Side-chain choices in a minibinder against SrpR

How can a small protein cover exposed aromatic rings when positive charges sit right beside them? That was the problem posed by this site on SrpR, a bacterial helix-turn-helix transcriptional regulator. One helical stretch offered a leucine, small polar groups and a pair of arginines, while another offered glycines, a tyrosine and a phenylalanine.

The target sequence was: MRGHDSAAPEATTSTGALQLRARERRERILDAALQVFTRRGYREATMDDVAVAARTSKGGVYFHFPGKEALFLALLDRSAELLLRRTNEALAAAPDPAGKLDAALDVILRLFSEHRALARLFLVEALAAGPAVHHALIEVRYRFATLIASELERAQEQGAIPPLDAHLAATACFGAVYEVVTQWLLSGQPAELTQAAPELRRLLRRMLGIPESPENGKT

The starting binder, 67 residues in three helices, was: SKMTEKEVVEEFLKYEDILESIDDEEEFQKAKKEYKAILRSIIENADLSDEEKQIFLEVLDELFPDQ

The predicted pose of the binder on its target:
């Protein structure tokens, strides 16, 4: 009796398979682009290099990405989405403002540490890539600042931190982390990025007015 | 006779594979435009409900963008 109505689910299933196949090809090309951009640098990388690495034709790459800049911006978007999602998950799982700060900082530093070549590409090498890439990087930073600002607003509403300009504070916190990561990429110090976490956490807590833990307050 | 849903999917896969073998950018763009028109006609004439046709046309536009 429902054969007519189930035609839409069948069409959705079939069209879903087409969309999945295209998404998988697109992701394979992005993975190849990552390898090529990190190995050769953005300036020297070519669409031919990407096609070879992806095991497809140049037409196959252009089918998904109309040029090197579009391909690079798609990599940036994919990387930013992952980082934002992981940060938001860490924020949601943590019980209180101090725990949220710790979890977000740990996730951010771990992801940059685990993806050093990609971090270098976006935080250092992309500065030479031109206005469209600069705009996209600014947009990513703004999305992060907005996520952190909304958490700070919630913490203020709960009385967990003193009143502050949430967007400015979020921008300053992100800026501090961003600079620490950038200096690590340029200088190699500390040897492991996550070694910066304890002191950076302490500084960020003071900046935000987050109360000391009960154990610390008793000494 | 009219194509089934499965045969329409097979046509999509066929034309995608041909396109992905084309290295010349100018030839690629010309073929993409031609194949999009062919696939649109296939969808419109297939043994599909109006709702199914609309879903396939939306997927066609997604997978074969004009630029």
């Amino acid at each position: 009796m429902r054969g007519h109505d189930s035609a839409a689910p069948e069409a959705t299933t079939s069209t879903g398979a087409l969309q999945l196949r295209a998404r998988e090809r697109r992701e394979r090309i992005l993975d190849a682009a990552l390898q090529v951009f990190t190995r050769r640098g953005y300036r020297e990388a070519t669409m031919d290099d990407v096609a070879v690495a992806a095991r497809t034709s140049k037409g196959g790459v252009y089918f998904h990405f109309p040029g090197k800049e579009a391909l690079f911006l798609a990599l940036l978007d994919r990387s930013a989405e992952l980082l934002l999602r992981r940060t938001n998950e860490a924020l949601a799982a943590a019980p209180d403002p101090a725990g949220k700060l710790d979890a977000a900082l740990d996730v951010i530093l771990r992801l940059f540490s685990e993806h050093r070549a990609l971090a270098r590409l976006f935080l250092v090498e992309a500065l030479a890539a031109g206005p469209a890439v600069h705009h996209a990087l600014i947009e990513v930073r703004y999305r992060f600042a907005t996520l952190i600002a909304s958490e700070l607003e919630r913490a203020q509403e709960q009385g967990a931190i003193p009143p502050l300009d949430a967007h400015l504070a979020a921008t300053a916190c992100f800026g501090a982390v961003y600079e620490v990561v950038t200096q690590w990429l340029l200088s190699g110090q500390p040897a492991e990025l996550t070694q910066a976490a304890p002191e950076l956490r302490r500084l960020l807590r003071r900046m935000l007015g987050i109360p000391e833990s009960p154990e610390n307050g008793k000494t | 006779s009219k194509m089934t849903e499965k045969e329409v999917v097979e046509e999509f896969l066929k034309y995608e594979d041909i396109l992905e073998s084309i290295d010349d950018e100018e030839e690629f763009q010309k073929a993409k435009k031609e194949y999009k028109a062919i696939l649109r006609s296939i969808i419109e004439n297939a043994d599909l409900s109006d709702e199914e046709k609309q879903i396939f046309l939306e997927v066609l536009d997604e997978l074969f963008p004009d630029q």

None of these binders was made or assayed, so all structures and outcomes here are predictions.

At the start, the binder's first helix ran past target Ser14, Leu18 and Arg21 to Phe63. The following loop met the target backbone at Lys58 and Gly59, the second helix lay against target Tyr62, and the third crossed target Thr15 and Gln19. Each round altered the baseline, the best design up to that point, and substitutions always refer to the binder.

The first round, Asp23Glu + Glu25Lys + Val59Glu, made the design far less likely to bind, by the model. Binder Asp23 had hydrogen-bonded to the backbone of target Lys58, binder Glu25 had rested on target Tyr62, and binder Val59 had covered target Thr15 and Gln19. The variant could not be placed reliably. Burying a charge at position 59 may have been costly, but the three effects could not be separated.

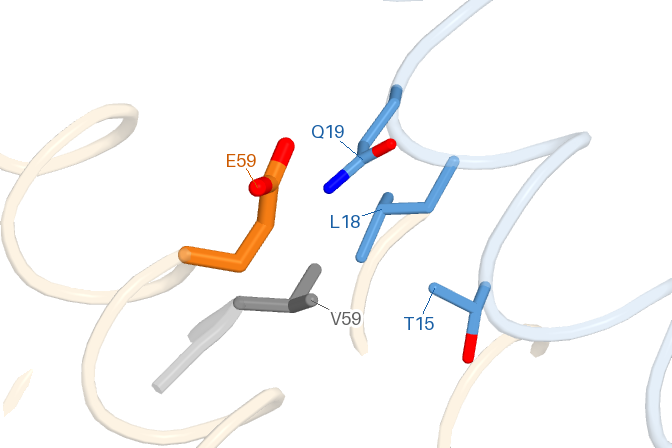
Val59Glu is shown near target Thr15, Leu18 and Gln19, with the old side chain gray, the new one orange and target residues blue. Here and below, any dashes link polar atoms that lie close in one sampled model; only those that persist from model to model count as bonds in the text.

Next came Glu16Met in the first helix, which the model judged more likely to bind. The glutamate had formed a salt bridge with target Arg21 and touched target Phe63. Methionine lay against both, while Arg21 left binder Leu13 and paired with binder Glu20. Removing one acid from a crowded group may have let the others pair better. This became the baseline.

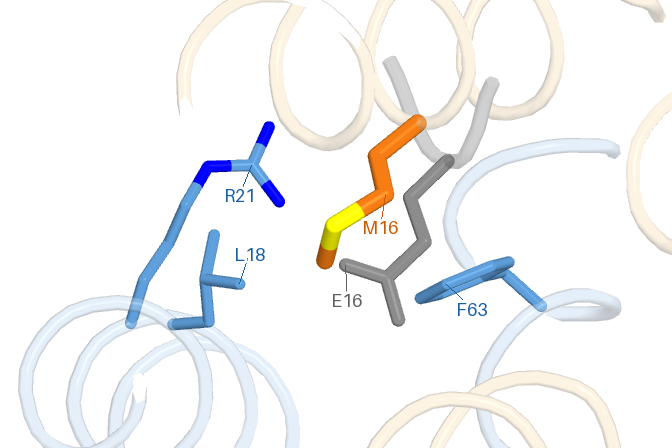
Glu16Met is shown with target Leu18, Arg21 and Phe63.

Glu25Lys alone left the predicted likelihood of binding about the same. From the second helix, lysine kept the contact with target Tyr62 and added a hydrogen bond to the backbone of target Pro66. The sign of the charge seemed to matter little here, and the substitution was not kept.

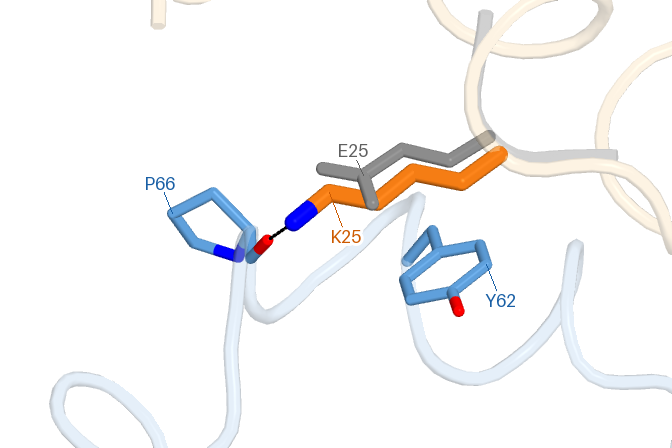
Glu25Lys is shown with target Tyr62 and Pro66.

With Glu25Leu, the design was more likely to bind, by the model. Leucine also sat against target Tyr62, and binder Ile22 gained a backbone hydrogen bond to target Ser57. A plausible reading is that the ring preferred a hydrocarbon neighbor to either charged one. Leu25 joined Met16 in the baseline.

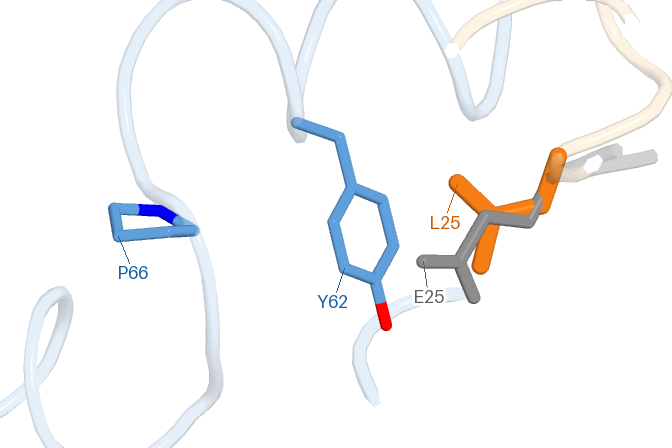
Glu25Leu is shown with target Tyr62 and Pro66.

Glu20Thr + Phe28Asn + Glu52Gln came out far less likely to bind in the prediction. Binder Glu20 had paired with target Arg21 and Arg25 and hydrogen-bonded to target His64. Binder Phe28 had covered target Gly59, Tyr62 and Phe63, and binder Glu52 had touched target Ala11. No dependable arrangement of the complex emerged, perhaps because a charged anchor and an aromatic one were removed together.

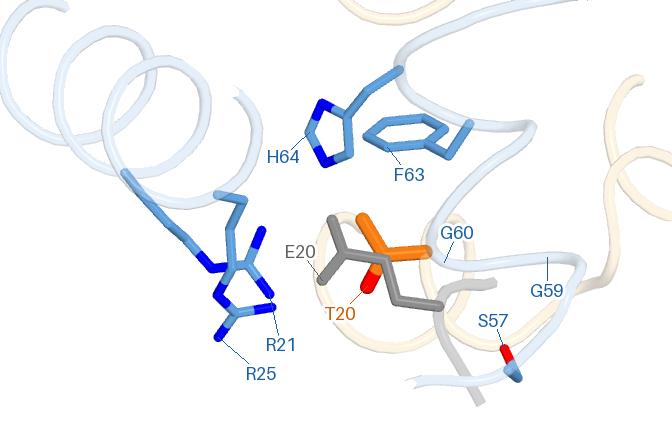
Glu20Thr, overlaid on the earlier design's pose, is shown near target Arg21, Arg25, Phe63 and His64.

Leu63Met, in the third helix, made no real difference to the modelled chance of binding. The leucine had only grazed target Leu18, Ala22 and Phe63, whereas methionine settled against Leu18. Meanwhile, binder Glu5 and Glu62 lost their hydrogen bonds to target Ser14 and Gln19. The gain and losses may have cancelled, and the baseline stood.

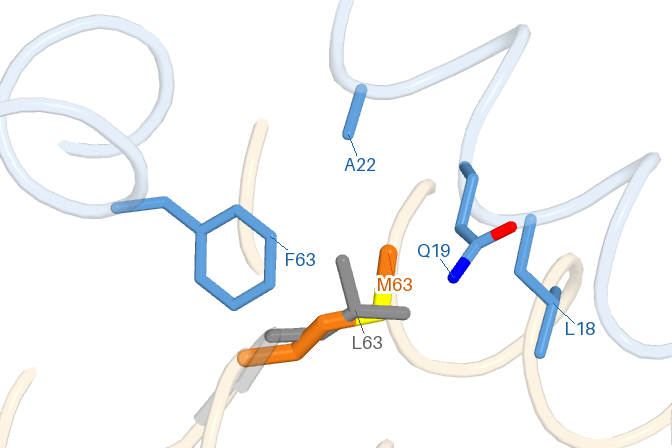
Leu63Met is shown with target Leu18, Gln19, Ala22 and Phe63.

The model rated Ser21Tyr + Phe56Leu + Phe64Met less likely to bind. Each position kept its partner: 21 still skimmed target Ser57, 56 met target Thr15, and 64 met target Phe63. Contacts along the first helix shifted, with binder Met16 moving from target Arg21 to Leu18 and binder Val9 losing that leucine. Giving up ring-to-ring packing at position 64 was one possible cause, though it was not isolated.

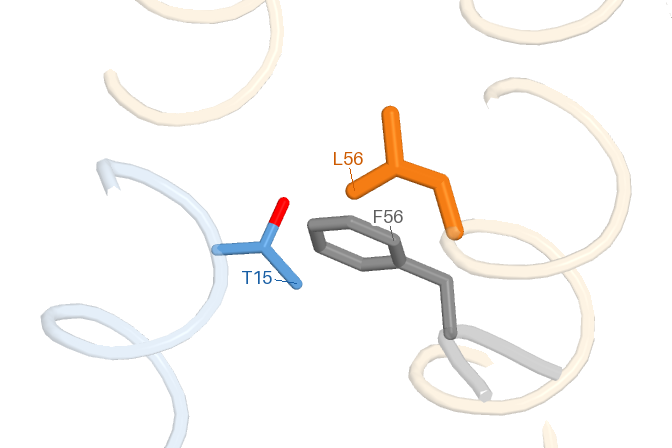
Phe56Leu is shown with target Thr15.

After Leu19Ala, predicted binding was about as likely as before. Alanine still reached target Phe63 from the first helix, which suggested that the rest of the leucine added little. The baseline kept its leucine.

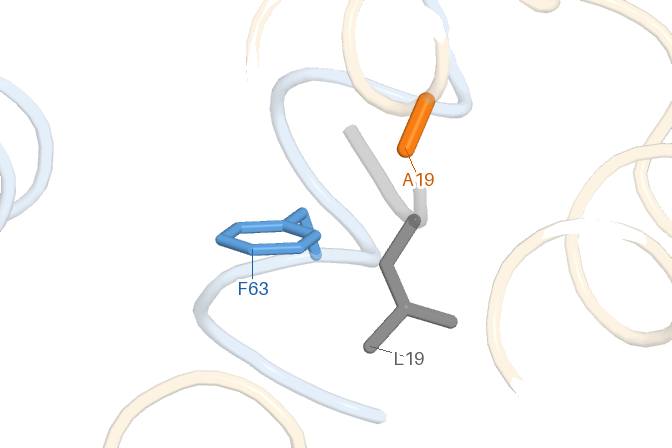
Leu19Ala is shown with target Phe63.

Ile22Tyr + Phe28Gln + Ile55Thr gave a design less likely to bind, by the model. Binder Gln28 hydrogen-bonded to the backbone of target Gly59 but no longer covered target Tyr62 and Phe63. Binder Tyr22 lost the bond to target Ser57, binder Thr55 moved onto target Thr15, and target Arg21 lost its salt bridges to binder Asp17 and Glu20. The new polar contact probably could not repay the lost aromatic packing, although the other changes may have shared the blame.

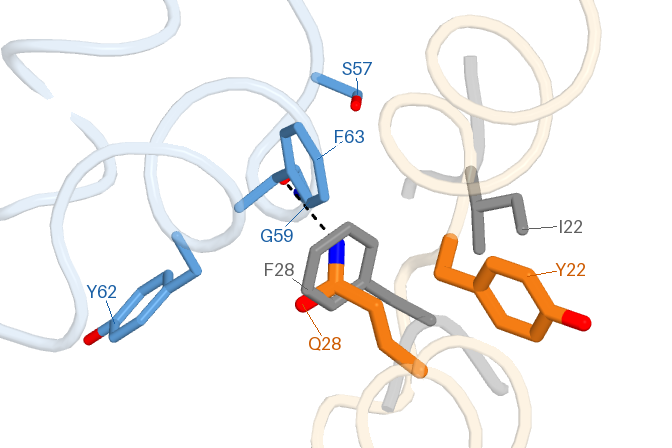
Phe28Gln and Ile22Tyr are shown with target Ser57, Gly59, Tyr62 and Phe63.

Phe56Val was, by the model, about as likely to bind as the baseline, and was not adopted. Valine met target Thr15 just as phenylalanine had, so this third-helix position apparently needed no ring. That made Phe56Leu a weaker suspect in the earlier triple substitution.

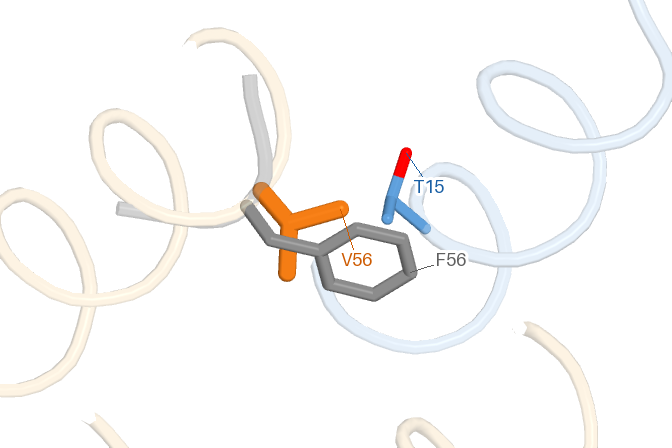
Phe56Val is shown with target Thr15.

The round with Glu5Gly + Asp17Ala + Leu25Lys made binding far less likely in the model. Binder Gly5 lost the glutamate's hold on target Ala11 and Ser14, and binder Ala17 lost the salt bridge to target Arg21. Lysine again reached target Tyr62 and Pro66, but it displaced the favored leucine, and binder Ile22 lost its bond to target Ser57. Glycine also tends to loosen helices, so several costs may have added up.

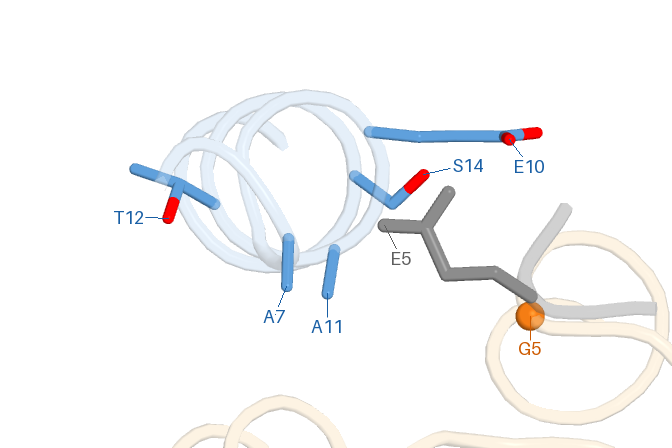
Glu5Gly is shown with target Ala7, Glu10, Ala11, Thr12 and Ser14.

For Glu20Gln + Asp47Ile + Leu48Ile, the prediction was a design less likely to bind. Binder Gln20 kept the hydrogen bonds to target Ser57 and His64 and the packing against target Gly60 and Phe63, but the salt bridges to Arg21 and Arg25 were gone. Loop positions 47 and 48 had no lasting contact with the target before or after. The missing charge was the simplest explanation, though an effect on the binder's fold remained possible.

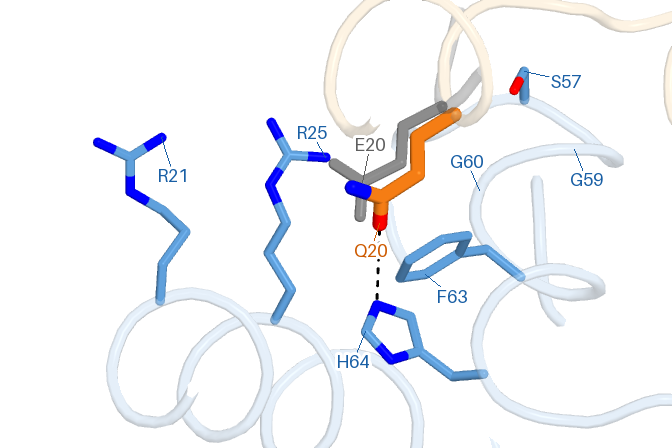
Glu20Gln is shown near target Arg21, Arg25, Ser57, Gly60, Phe63 and His64.

Met16Ser left the modelled likelihood of binding essentially unchanged. Serine touched target Phe63 but not Arg21, and binder Leu63 closed onto target Leu18. Since such different side chains fared alike, the earlier gain at position 16 probably owed more to removing glutamate than to methionine's bulk. Methionine stayed.

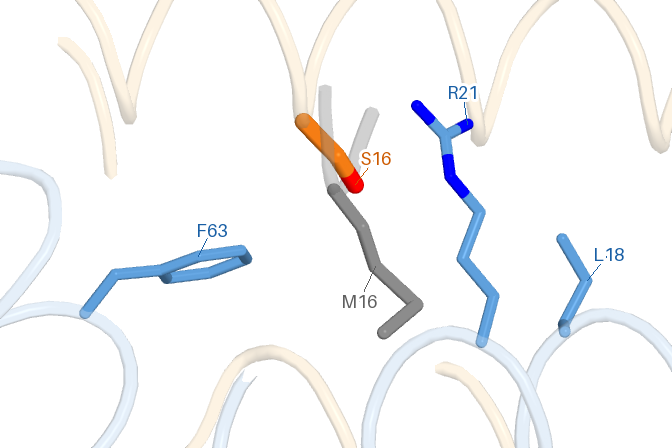
Met16Ser is shown with target Leu18, Arg21 and Phe63.

Asp47Tyr was neither more nor less likely to bind, by the model. Neither side chain engaged the target steadily from this loop, so the ring apparently had nothing to work on, and it was not carried forward.

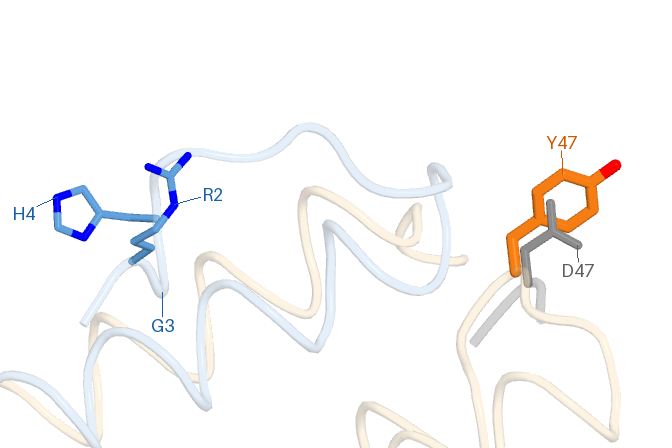
Asp47Tyr is shown with target Arg2, Gly3 and His4.

With Leu19Trp, the model found binding less likely. Tryptophan still touched target Phe63, but binder Phe64 lost its contact with that ring, and binder Glu20 lost its hydrogen bond to target His64. Given that alanine had been tolerated here, the large indole seemed to crowd its neighbors.

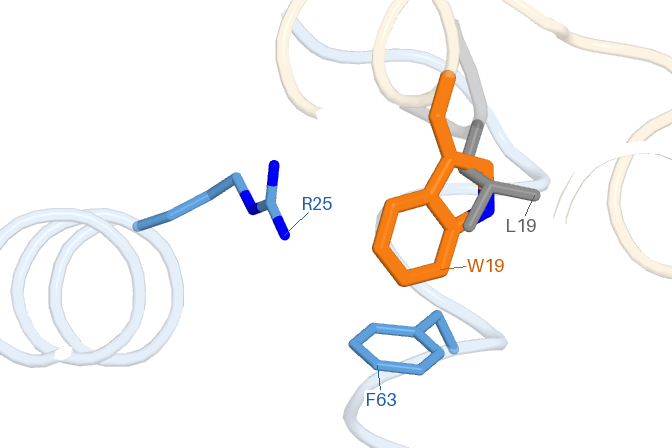
Leu19Trp is shown with target Arg25 and Phe63.

Phe12Val, in the first helix, came out level with the baseline in predicted likelihood of binding. Valine kept the contact with target Leu18, binder Val59 also reached that leucine, and binder Leu13 regained target Arg21. Nearby hydrophobic groups may have made up for the smaller side chain. The baseline did not change.

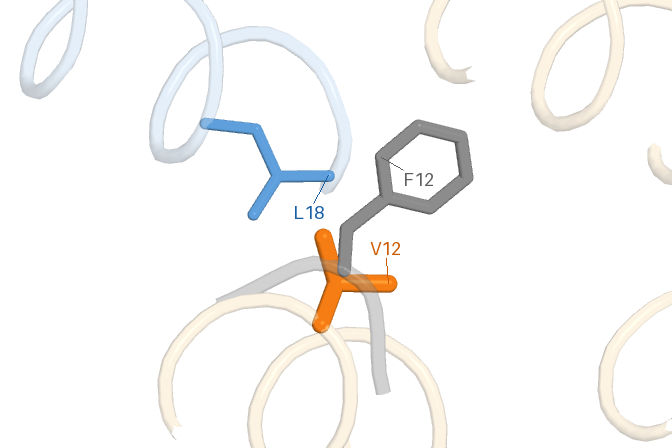
Phe12Val is shown with target Leu18.

Ser21Glu + Phe28Val + Asp47Ala was computed to be less likely to bind. Binder Val28 reached target Tyr62 but not Gly59 or Phe63, while position 21 stayed marginal and 47 stayed clear of the interface. Binder Lys32 moved onto target Phe63, but binder Glu20 lost target Phe63 and His64, and binder Ile22 lost its bond to target Ser57. The smaller side chain at 28 was the likeliest cause, though it never changed alone.

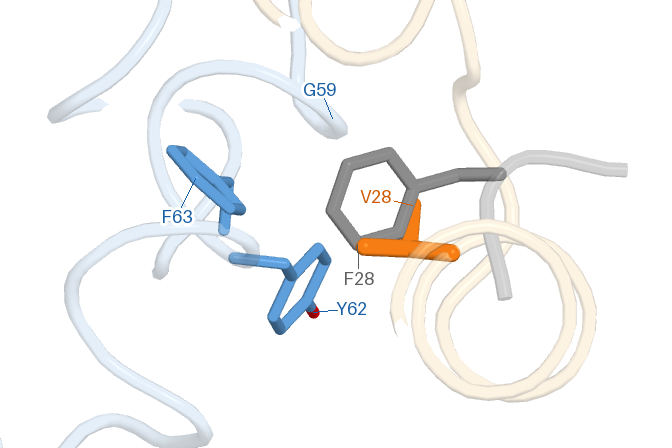
Phe28Val is shown with target Gly59, Tyr62 and Phe63.

Ile22Met + Gln29Tyr + Ile55His gave a design more likely to bind, by the model. Binder Met22 preserved the backbone hydrogen bonds to target Ser57 and Gly59. Binder Tyr29 brushed target Tyr62 and Pro66, where glutamine had made no lasting contact. Binder His55 lay against target Thr15 and hydrogen-bonded to it, whereas isoleucine had only skimmed it. Pairing that hydroxyl may have helped, but the credit belonged to the set, and all three were kept.

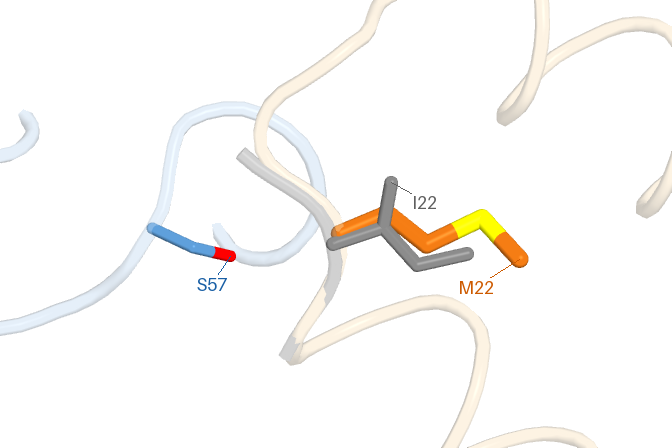
Ile22Met is shown with target Ser57.

The best design of the series therefore carried Glu16Met + Ile22Met + Glu25Leu + Gln29Tyr + Ile55His. By the model, it was far more likely to bind than the start, and its interface was predicted with confidence.

Its sequence was: SKMTEKEVVEEFLKYMDILESMDDLEEFYKAKKEYKAILRSIIENADLSDEEKQHFLEVLDELFPDQ

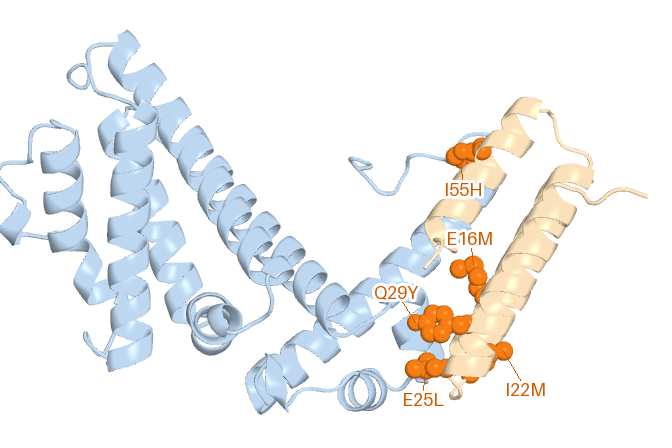
The whole final complex is shown with the target pale blue, the binder pale orange and side chains that differ from the start as orange spheres.

So what did this target want from a binder? Around target Gly59, Tyr62 and Phe63, the predictions favored a hydrophobic cover, with leucine at binder position 25 and, on the evidence of combined substitutions, phenylalanine at 28 and perhaps 64. Facing target Arg21 and Arg25, they favored acids at binder positions 20 and probably 17, again judging from combined changes, with an uncharged residue at 16. The best design also held the target's Ser57 to Gly59 stretch through hydrogen bonds from binder positions 22 and 23, and offered target Ser14 and Thr15 polar partners in binder Glu5 and His55.

Smaller hydrophobic residues were tolerated individually at binder positions 12, 19 and 56. The predictions argued against a side chain as bulky as tryptophan at 19 or a charge at 25, and against combinations that neutralized 20, removed the ring at 28, stripped the acids from 5 and 17, or put an acid at 59.